The binder covers a patch on an NlpC/P60 domain-containing protein from Bacteroidota, where helices, strands and loops bring nonpolar side chains together with charged and polar ones. All structures and binding effects described here come from computation and have yet to be checked by experiment.

The target sequence is: MSKFYAYCKVSISPIRLESKDQSEIISQLLFGELIEVYNINKPWAKIQTLEDNYEGFIDYKHFNILNDKEFEKWSSEISILKIRECKLSTPWGKQRICRGSYISSKKMNFNIGNDNFQIIENTQCDLKTVWEYAIDYINTPYLWGGKSPFGIDCSGLVQIIYRIFNINLPRDADKQSKIGEKIHLNEISSGDLAFFKNDKGEIIHVGICNENRDIIHASGKVKKDKLTSNGIINTESNILTHKLASIKRIT

The starting design, a 69-residue helical minibinder, is: DVSWASAVLNLRRAAQGAQSGGGRGMSRERLEAYAQEIYRVYREVPDPEEKRRRIEAIAARFLAEVRRQ

The predicted pose of the binder on its target:
Amino acid sequence: MSKFYAYCKVSISPIRLESKDQSEIISQLLFGELIEVYNINKPWAKIQTLEDNYEGFIDYKHFNILNDKEFEKWSSEISILKIRECKLSTPWGKQRICRGSYISSKKMNFNIGNDNFQIIENTQCDLKTVWEYAIDYINTPYLWGGKSPFGIDCSGLVQIIYRIFNINLPRDADKQSKIGEKIHLNEISSGDLAFFKNDKGEIIHVGICNENRDIIHASGKVKKDKLTSNGIINTESNILTHKLASIKRIT
Amino acid sequence: DVSWASAVLNLRRAAQGAQSGGGRGMSRERLEAYAQEIYRVYREVPDPEEKRRRIEAIAARFLAEVRRQ
């Protein structure tokens, strides 16, 4: 079976577990992201994401196919949008894209394949650290499978923020927990990741920490709570909500 | 399963993260050789933990070479 390269041409494309509208959304593609397309059974395409090797089904209308030369060119000039959103002029009109989208590292006017795009807003971002980006997500609603400033899950928050720093983490928290240097709580520093487990010891949650043992995590919404040796204490209720498994430093 | 194209993309992204003063970067040929090593491990090594170890070692050698550029 032949496979094709493609790029995501919409602002956000849901990736579903199964090829149907009611199927669980397991992740999202953002604008400009690269995929391999294995099969198209309209309206569904079976795909794998190139960044994190995530498999699923997307609407076939959400991507344009790239030949090998076009793939090579785009893959060699990617950078990551750092501001929450910006407006893009496209062959099909104006379109907003969000933080984490792939844009040209070289030009405000760029091509992906035969499609011309123009970034028409200032993309300069004054945020400098992982922690500062995490703060900027506070109050974003939790969305299972989400990767955008309008709906995001715990591991998606971590993945998108670290993507901005050119570190490609896996999609799911359990795989994220296997990366980096193990850190003791008394040595925690800004940007460290804390992972949390269920009663079976399985990793089910992740958040971004600072040196003051604050943690920003998506649970109901993105919020700032306190990290202790036992886990997360919700600052409004004073209840332990998540059981600590490990702390990792990605640097 | 990791394809060669996935390895290429991820190595390019890692190189961007490792370069802090505009290092001239690795030639395309060298990058593609590292991508081919990673792809071979995914294809040929059946044990998931050994696969991960070997890929981490290849990525570490790649980043060390990038930083020397």

The binder's first helix supplies most of the starting interface. Its A5 and L9 lie against target L50, R12 pairs with target E72, and R13 reaches target I80, R163 and N166. From the second helix, R28 also pairs with target E72. Substitutions are always in the binder, and each mutant is compared with the working design, the best one up to that point.

Y42N is predicted to be deleterious. Binder Y42, in the second helix, has no lasting contact with the target, yet the mutant cannot be placed with confidence. The contacts do not explain the loss, and the starting design stays.

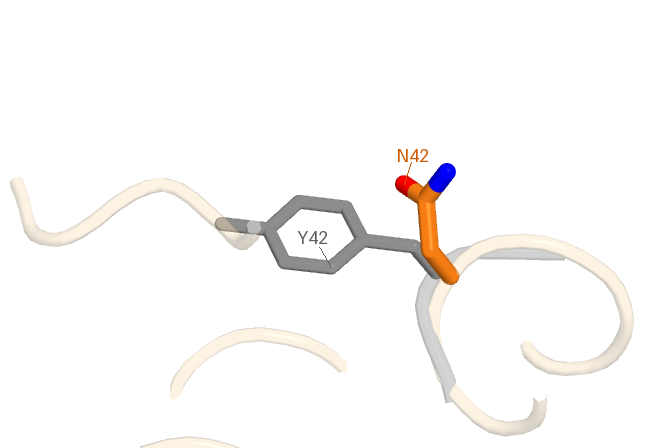
Y42N is overlaid on the earlier pose with no target residue near enough to draw; close-ups show old side chains in gray, new ones in orange and target residues in blue. In every panel, a dashed line is a polar contact in that particular model; some don't hold up in repeat predictions, and the text doesn't count them.

D1E/A5R/S6R/A33E is predicted to be strongly deleterious. In the working design, binder A5 sits against target Y5, L50 and F71, while S6 hydrogen-bonds to target N53 and the L50 backbone. No reliable pose emerges for the mutant. Two long, charged arginines may fit poorly where small residues meet a largely nonpolar surface, though the other substitutions could contribute.

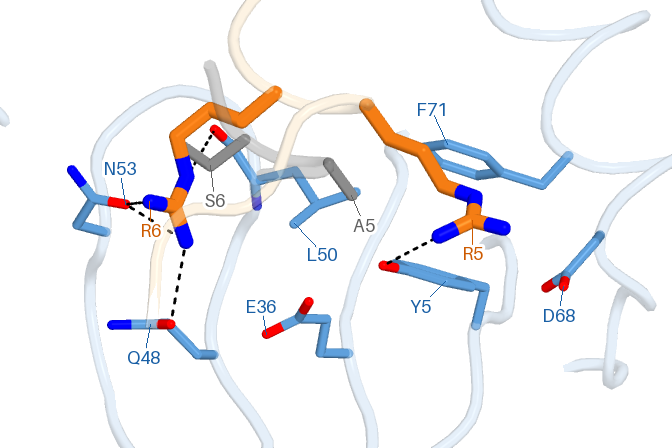
A5R and S6R are shown with target Y5, E36, Q48, L50, N53, D68 and F71.

For D1Q/V2R/R13Q/R28K, the predicted effect is strongly deleterious, and the binder's placement becomes uncertain. Binder R13 had rested against target I80 and hydrogen-bonded to N166 and the R163 backbone, and binder R28 had formed a salt bridge with target E72. Shortening either arginine could weaken these links, but their effects cannot be separated from those at the N-terminus.

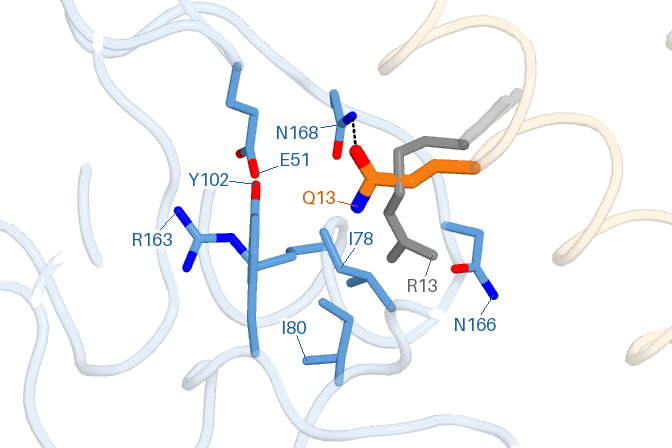
R13Q is shown with target E51, I78, I80, Y102, R163, N166 and N168.

L9F/R12Y/Q16R/R43K is predicted to be beneficial and becomes the working design. Binder F9 keeps leucine's contacts with target L50 and E51 and adds L34 and Y102, suggesting that the ring fills this mostly nonpolar site better. Y12 trades the salt bridge with target E72 for a hydrogen bond and lies along S75 and S76. R16 gives up a bond to the target I78 backbone and reaches S105 and N166, while K43 stays off the interface.

The pose also shifts: binder W4 gains target D68 and F71, binder S20 bonds to target N166, and binder A5 and S6 loosen from target L50. The gain belongs to the set as a whole.

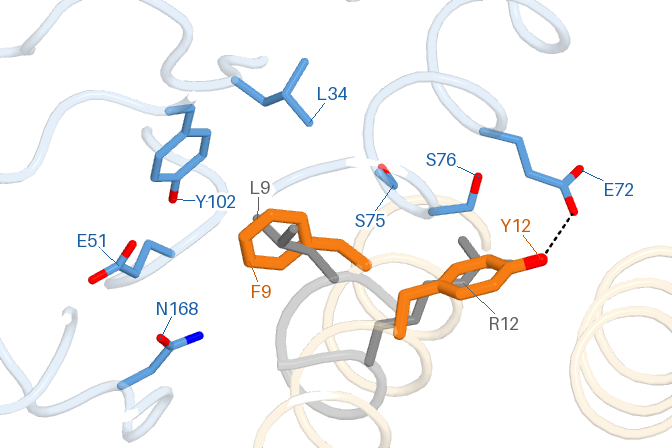
L9F and R12Y are shown with target L34, E51, E72, S75, S76, Y102 and N168.

F9R/Y12R/R13P is predicted to be strongly deleterious and yields no dependable model of the complex. It puts a charge where binder F9 met target L34, L50 and Y102, and removes the Y12 ring. Proline cannot reproduce R13's side-chain hydrogen bonds and tends to disrupt a helix, so there are several plausible causes.

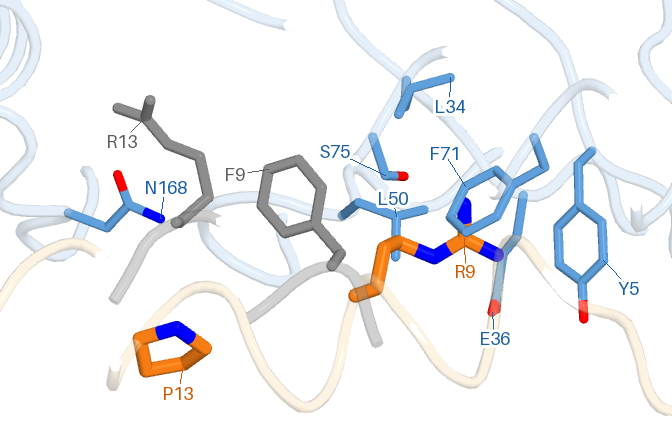
F9R and R13P are overlaid on the earlier pose, with target Y5, L34, E36, L50, F71, S75 and N168.

The next mutant, S3D/S20E/A35I, is predicted to be beneficial and is carried forward. Binder E20 keeps serine's hydrogen bond to target N166, and I35, like the alanine before it, only grazes target E72. D3 brings a negative charge near target E36, which by itself should be unfavorable. Elsewhere, binder R16 bonds to the target I78 backbone and binder Y39 to target E72, while W4 loses its contact with target F71 and R16 no longer lies against target N166. The new hydrogen bonds may outweigh these costs.

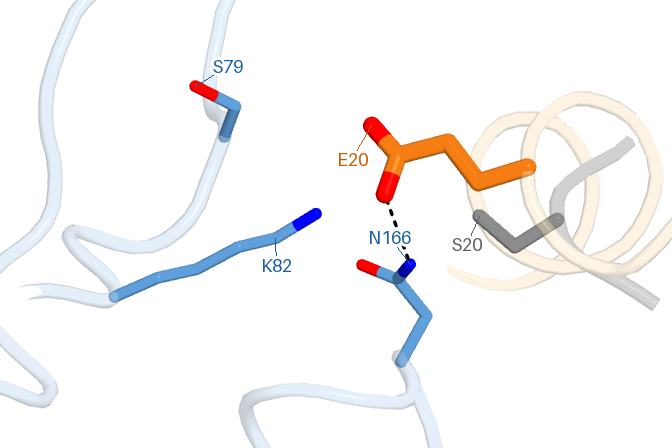
S20E is shown with target S79, K82 and N166.

R28Q/Y42N is also predicted to be beneficial, and both substitutions are kept. Binder R28 no longer holds target E72 in the working design, and neither position engages the target before or after. Binder W4 regains target F71, so the effect may be indirect. Y42N was unfavorable alone in the starting design, and either R28Q or the intervening changes could account for the difference.

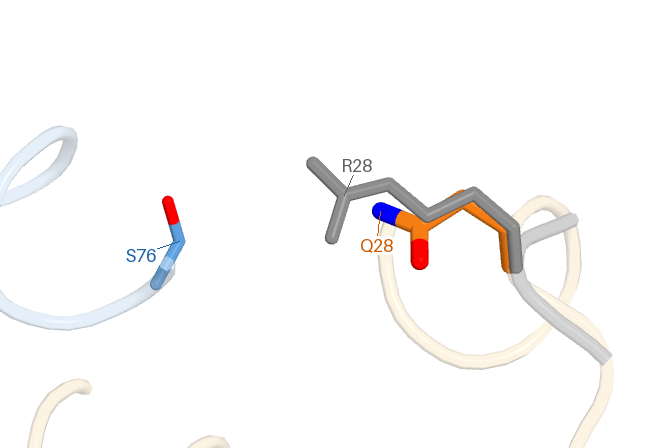
R28Q is shown with target S76.

On its own, R13Q is predicted to be deleterious. Glutamine bonds to the target S75 backbone but loses arginine's contact with I80 and its hydrogen bonds to N166 and the R163 backbone. Binder R16 also settles against target I78 and lets go of S105. This single substitution suggests that the site needs arginine's reach and multiple hydrogen-bond donors, and R13 stays.

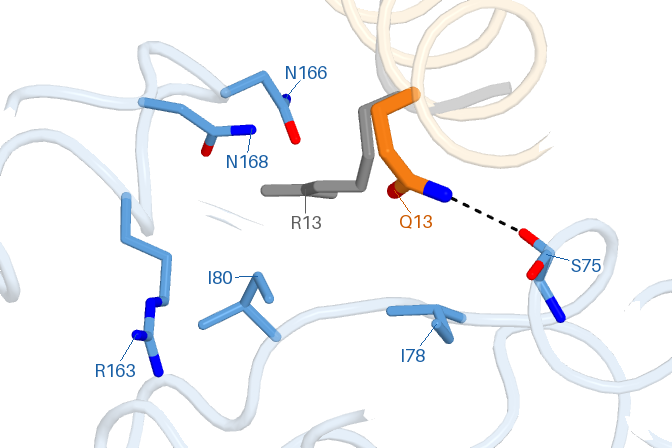
R13Q is shown with target S75, I78, I80, R163, N166 and N168.

A5E/F9Y/R16V/E20L is predicted to be strongly deleterious, leaving the binding mode unresolved. It introduces an acid where binder A5 touches target Y5 and F71, and a hydroxyl into the mostly nonpolar surroundings of F9. Valine and leucine cannot supply the side-chain hydrogen bonds that binder R16 and E20 offer the target. Any of these mismatches could matter.

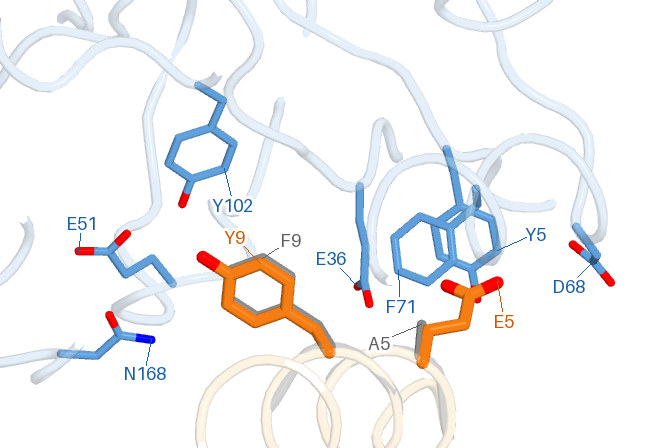
F9Y and A5E are overlaid on the earlier pose, with target Y5, E36, E51, D68, F71, Y102 and N168.

The prediction for W4F/S6A/R16Q/Q19S is likewise strongly deleterious. Binder W4 hydrogen-bonds to target Y5 and lies against Y5, D68 and F71, whereas phenylalanine, smaller and lacking the indole NH, merely brushes Y5. Q16 loses arginine's bonds to target S105 and the I78 backbone. Binder positions 6 and 19 make little or no contact either way, so the losses at 4 and 16 are the likelier causes.

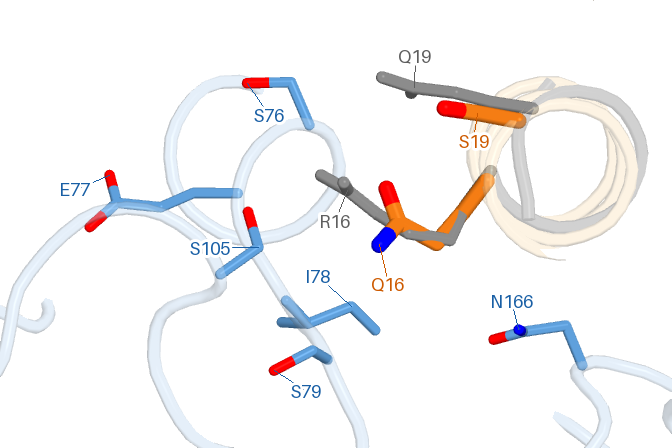
R16Q and Q19S are shown with target S76, E77, I78, S79, S105 and N166.

Y39I is predicted to be beneficial and joins the working design. Binder Y39 lay against target E72 and hydrogen-bonded to it, while isoleucine hardly reaches it. Binder I35, a helical turn away, now rests against E72 instead. The smaller residue may let the second helix sit more comfortably, and the tyrosine's hydrogen bond appears dispensable.

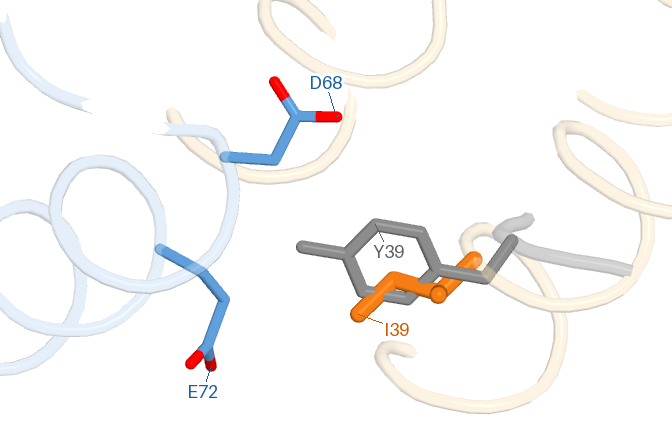
Y39I is shown with target D68 and E72.

A59L is predicted to be deleterious and is set aside. This position in the binder's third helix is away from the target with either residue. The larger side chain might disturb the binder's own fold, but the contacts offer no explanation.

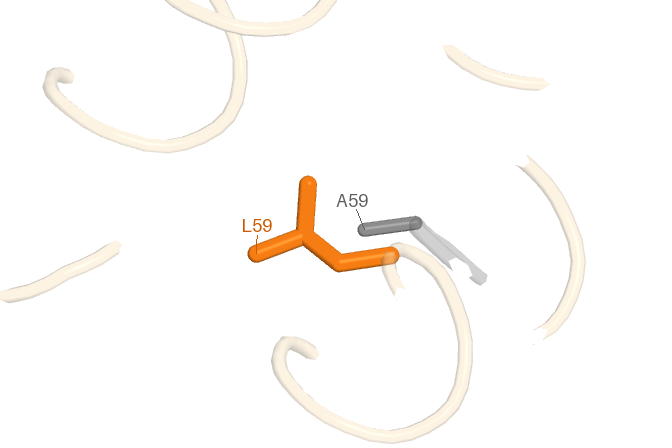
A59L is shown with no target residue near enough to draw.

Y12V/E20K/I35M is predicted to be strongly deleterious, with no trustworthy placement on the target. Valine can neither make binder Y12's hydrogen bond to target E72 nor match its spread across E72, S75 and S76, and it favors helices less than most nonpolar residues. The mutant also reverses the charge beside target N166 and replaces binder I35 at target E72, so the cause remains open.

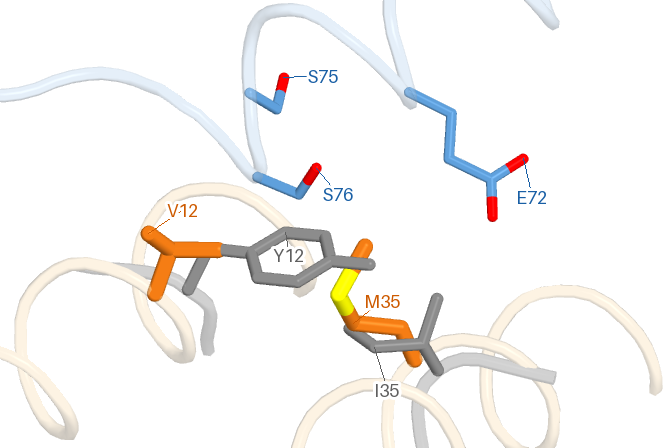
Y12V and I35M are shown with target E72, S75 and S76.

With F9W/N10R, the predicted effect is deleterious. Binder F9 contacts target L34, L50, E51, I78 and Y102, but tryptophan keeps only E51 and picks up N168, as though too bulky for the same site. R10 loses asparagine's faint contact with target N168, and binder R13 loses its bond to the target R163 backbone. F9 and N10 are retained.

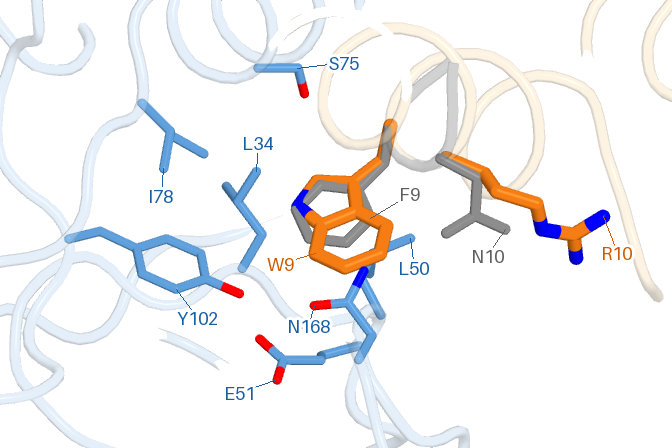
F9W and N10R are shown with target L34, L50, E51, S75, I78, Y102 and N168.

I35Y/I39R is predicted to be strongly deleterious. Binder Y35 still lies against target E72, but R39 forms no salt bridge with that acid. In the first helix, W4 loses its hydrogen bond to target Y5 and F9 loses target I78, although R16 gains a bond to the target S76 backbone. Larger side chains on the second helix may be nudging the first out of position.

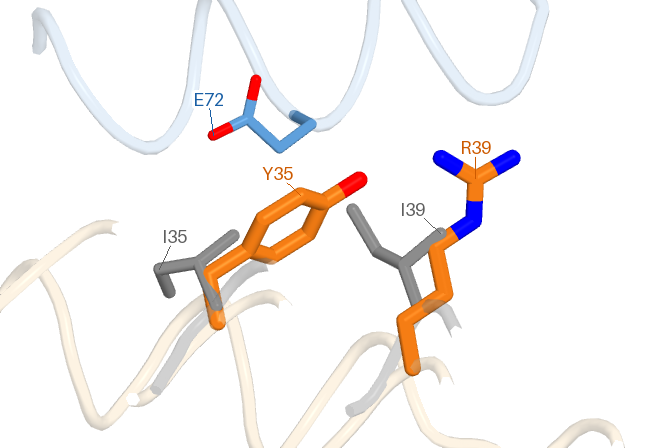
I35Y and I39R are shown with target E72.

L11I/Q19E/G21S/A64E is predicted to be beneficial and is adopted. None of these binder positions holds a contact with the target, before or after, though binder R16 adds a hydrogen bond to the target S76 backbone. Replacing a helical glycine or altering surface charge might help indirectly, but no one substitution can be credited.

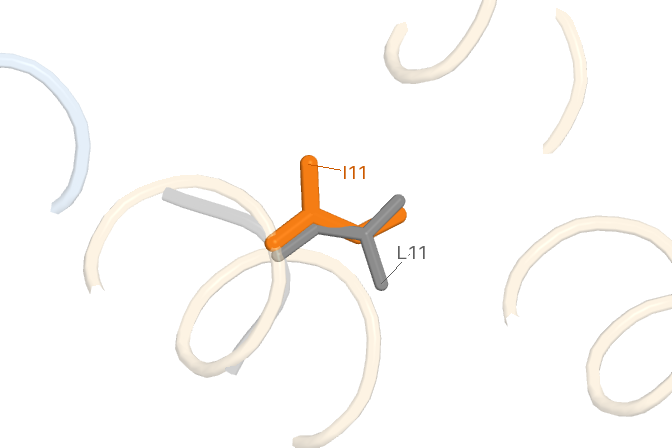
L11I is shown with no target residue near enough to draw.

A5W/F9M/R13K/R16I is predicted to be strongly deleterious, and the complex can no longer be modelled confidently. Tryptophan may crowd target Y5 and F71, and methionine replaces the ring that reached target L34 and Y102. Lysine keeps the charge of binder R13 without its guanidinium group, while isoleucine cannot form R16's side-chain bonds to target S76, I78 and S105. Their separate costs are unknown.

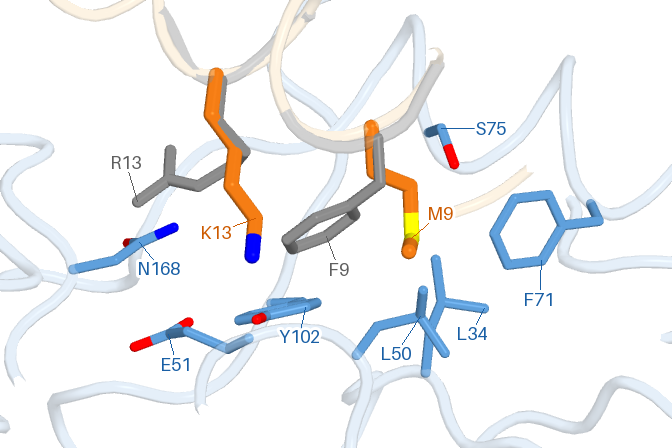
F9M and R13K are overlaid on the earlier pose, with target L34, L50, E51, F71, S75, Y102 and N168.

The best design overall is the one reached with L11I/Q19E/G21S/A64E, which also carries S3D/L9F/R12Y/Q16R/S20E/R28Q/A35I/Y39I/Y42N/R43K. It is predicted to be a large improvement on the start, with a confidently modelled interface.

Its sequence is: DVDWASAVFNIYRAARGAEESGGRGMSQERLEAYIQEIIRVNKEVPDPEEKRRRIEAIAARFLEEVRRQ

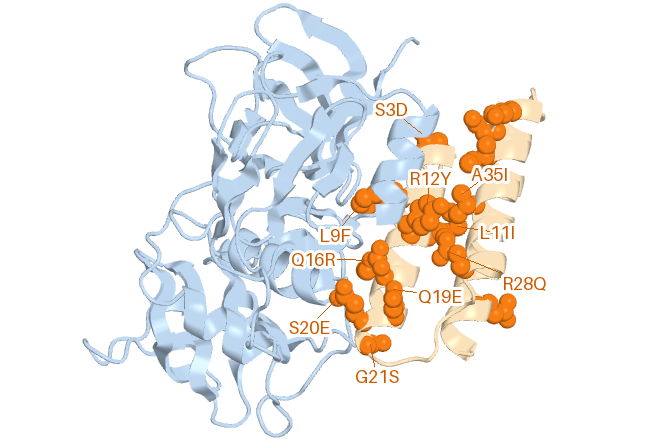
The final complex has the target in pale blue and the binder in pale orange, with side chains that differ from the start as orange spheres.

The predictions favor a binder whose first helix presents aromatic residues followed by long polar ones. Tryptophan at binder position 4 and a small residue at 5 suit target Y5 and F71, phenylalanine at 9 fits among target L34, L50, I78 and Y102, and tyrosine at 12 covers target E72, S75 and S76. Arginine at 13, the only one of these tested alone, spans target I80, R163 and N166, while arginine at 16 bonds to target S105 and the S76 and I78 backbone. At the edges, binder D3 and E20 pair with target K3 and K82 in the final model, although D3 remains near the like-charged target E36. On the second helix, isoleucines at 35 and 39 are favored beside target E72.

The predictions argue against shortening R13 and, on the evidence of combined substitutions, against bulk or charge at binder position 5, a larger or more polar residue at 9, loss of the hydrogen-bonding side chains at 4, 12 and 16, and larger residues at 35 and 39. Positions away from the interface also change the predicted outcome, so each needs checking in the design that will carry it.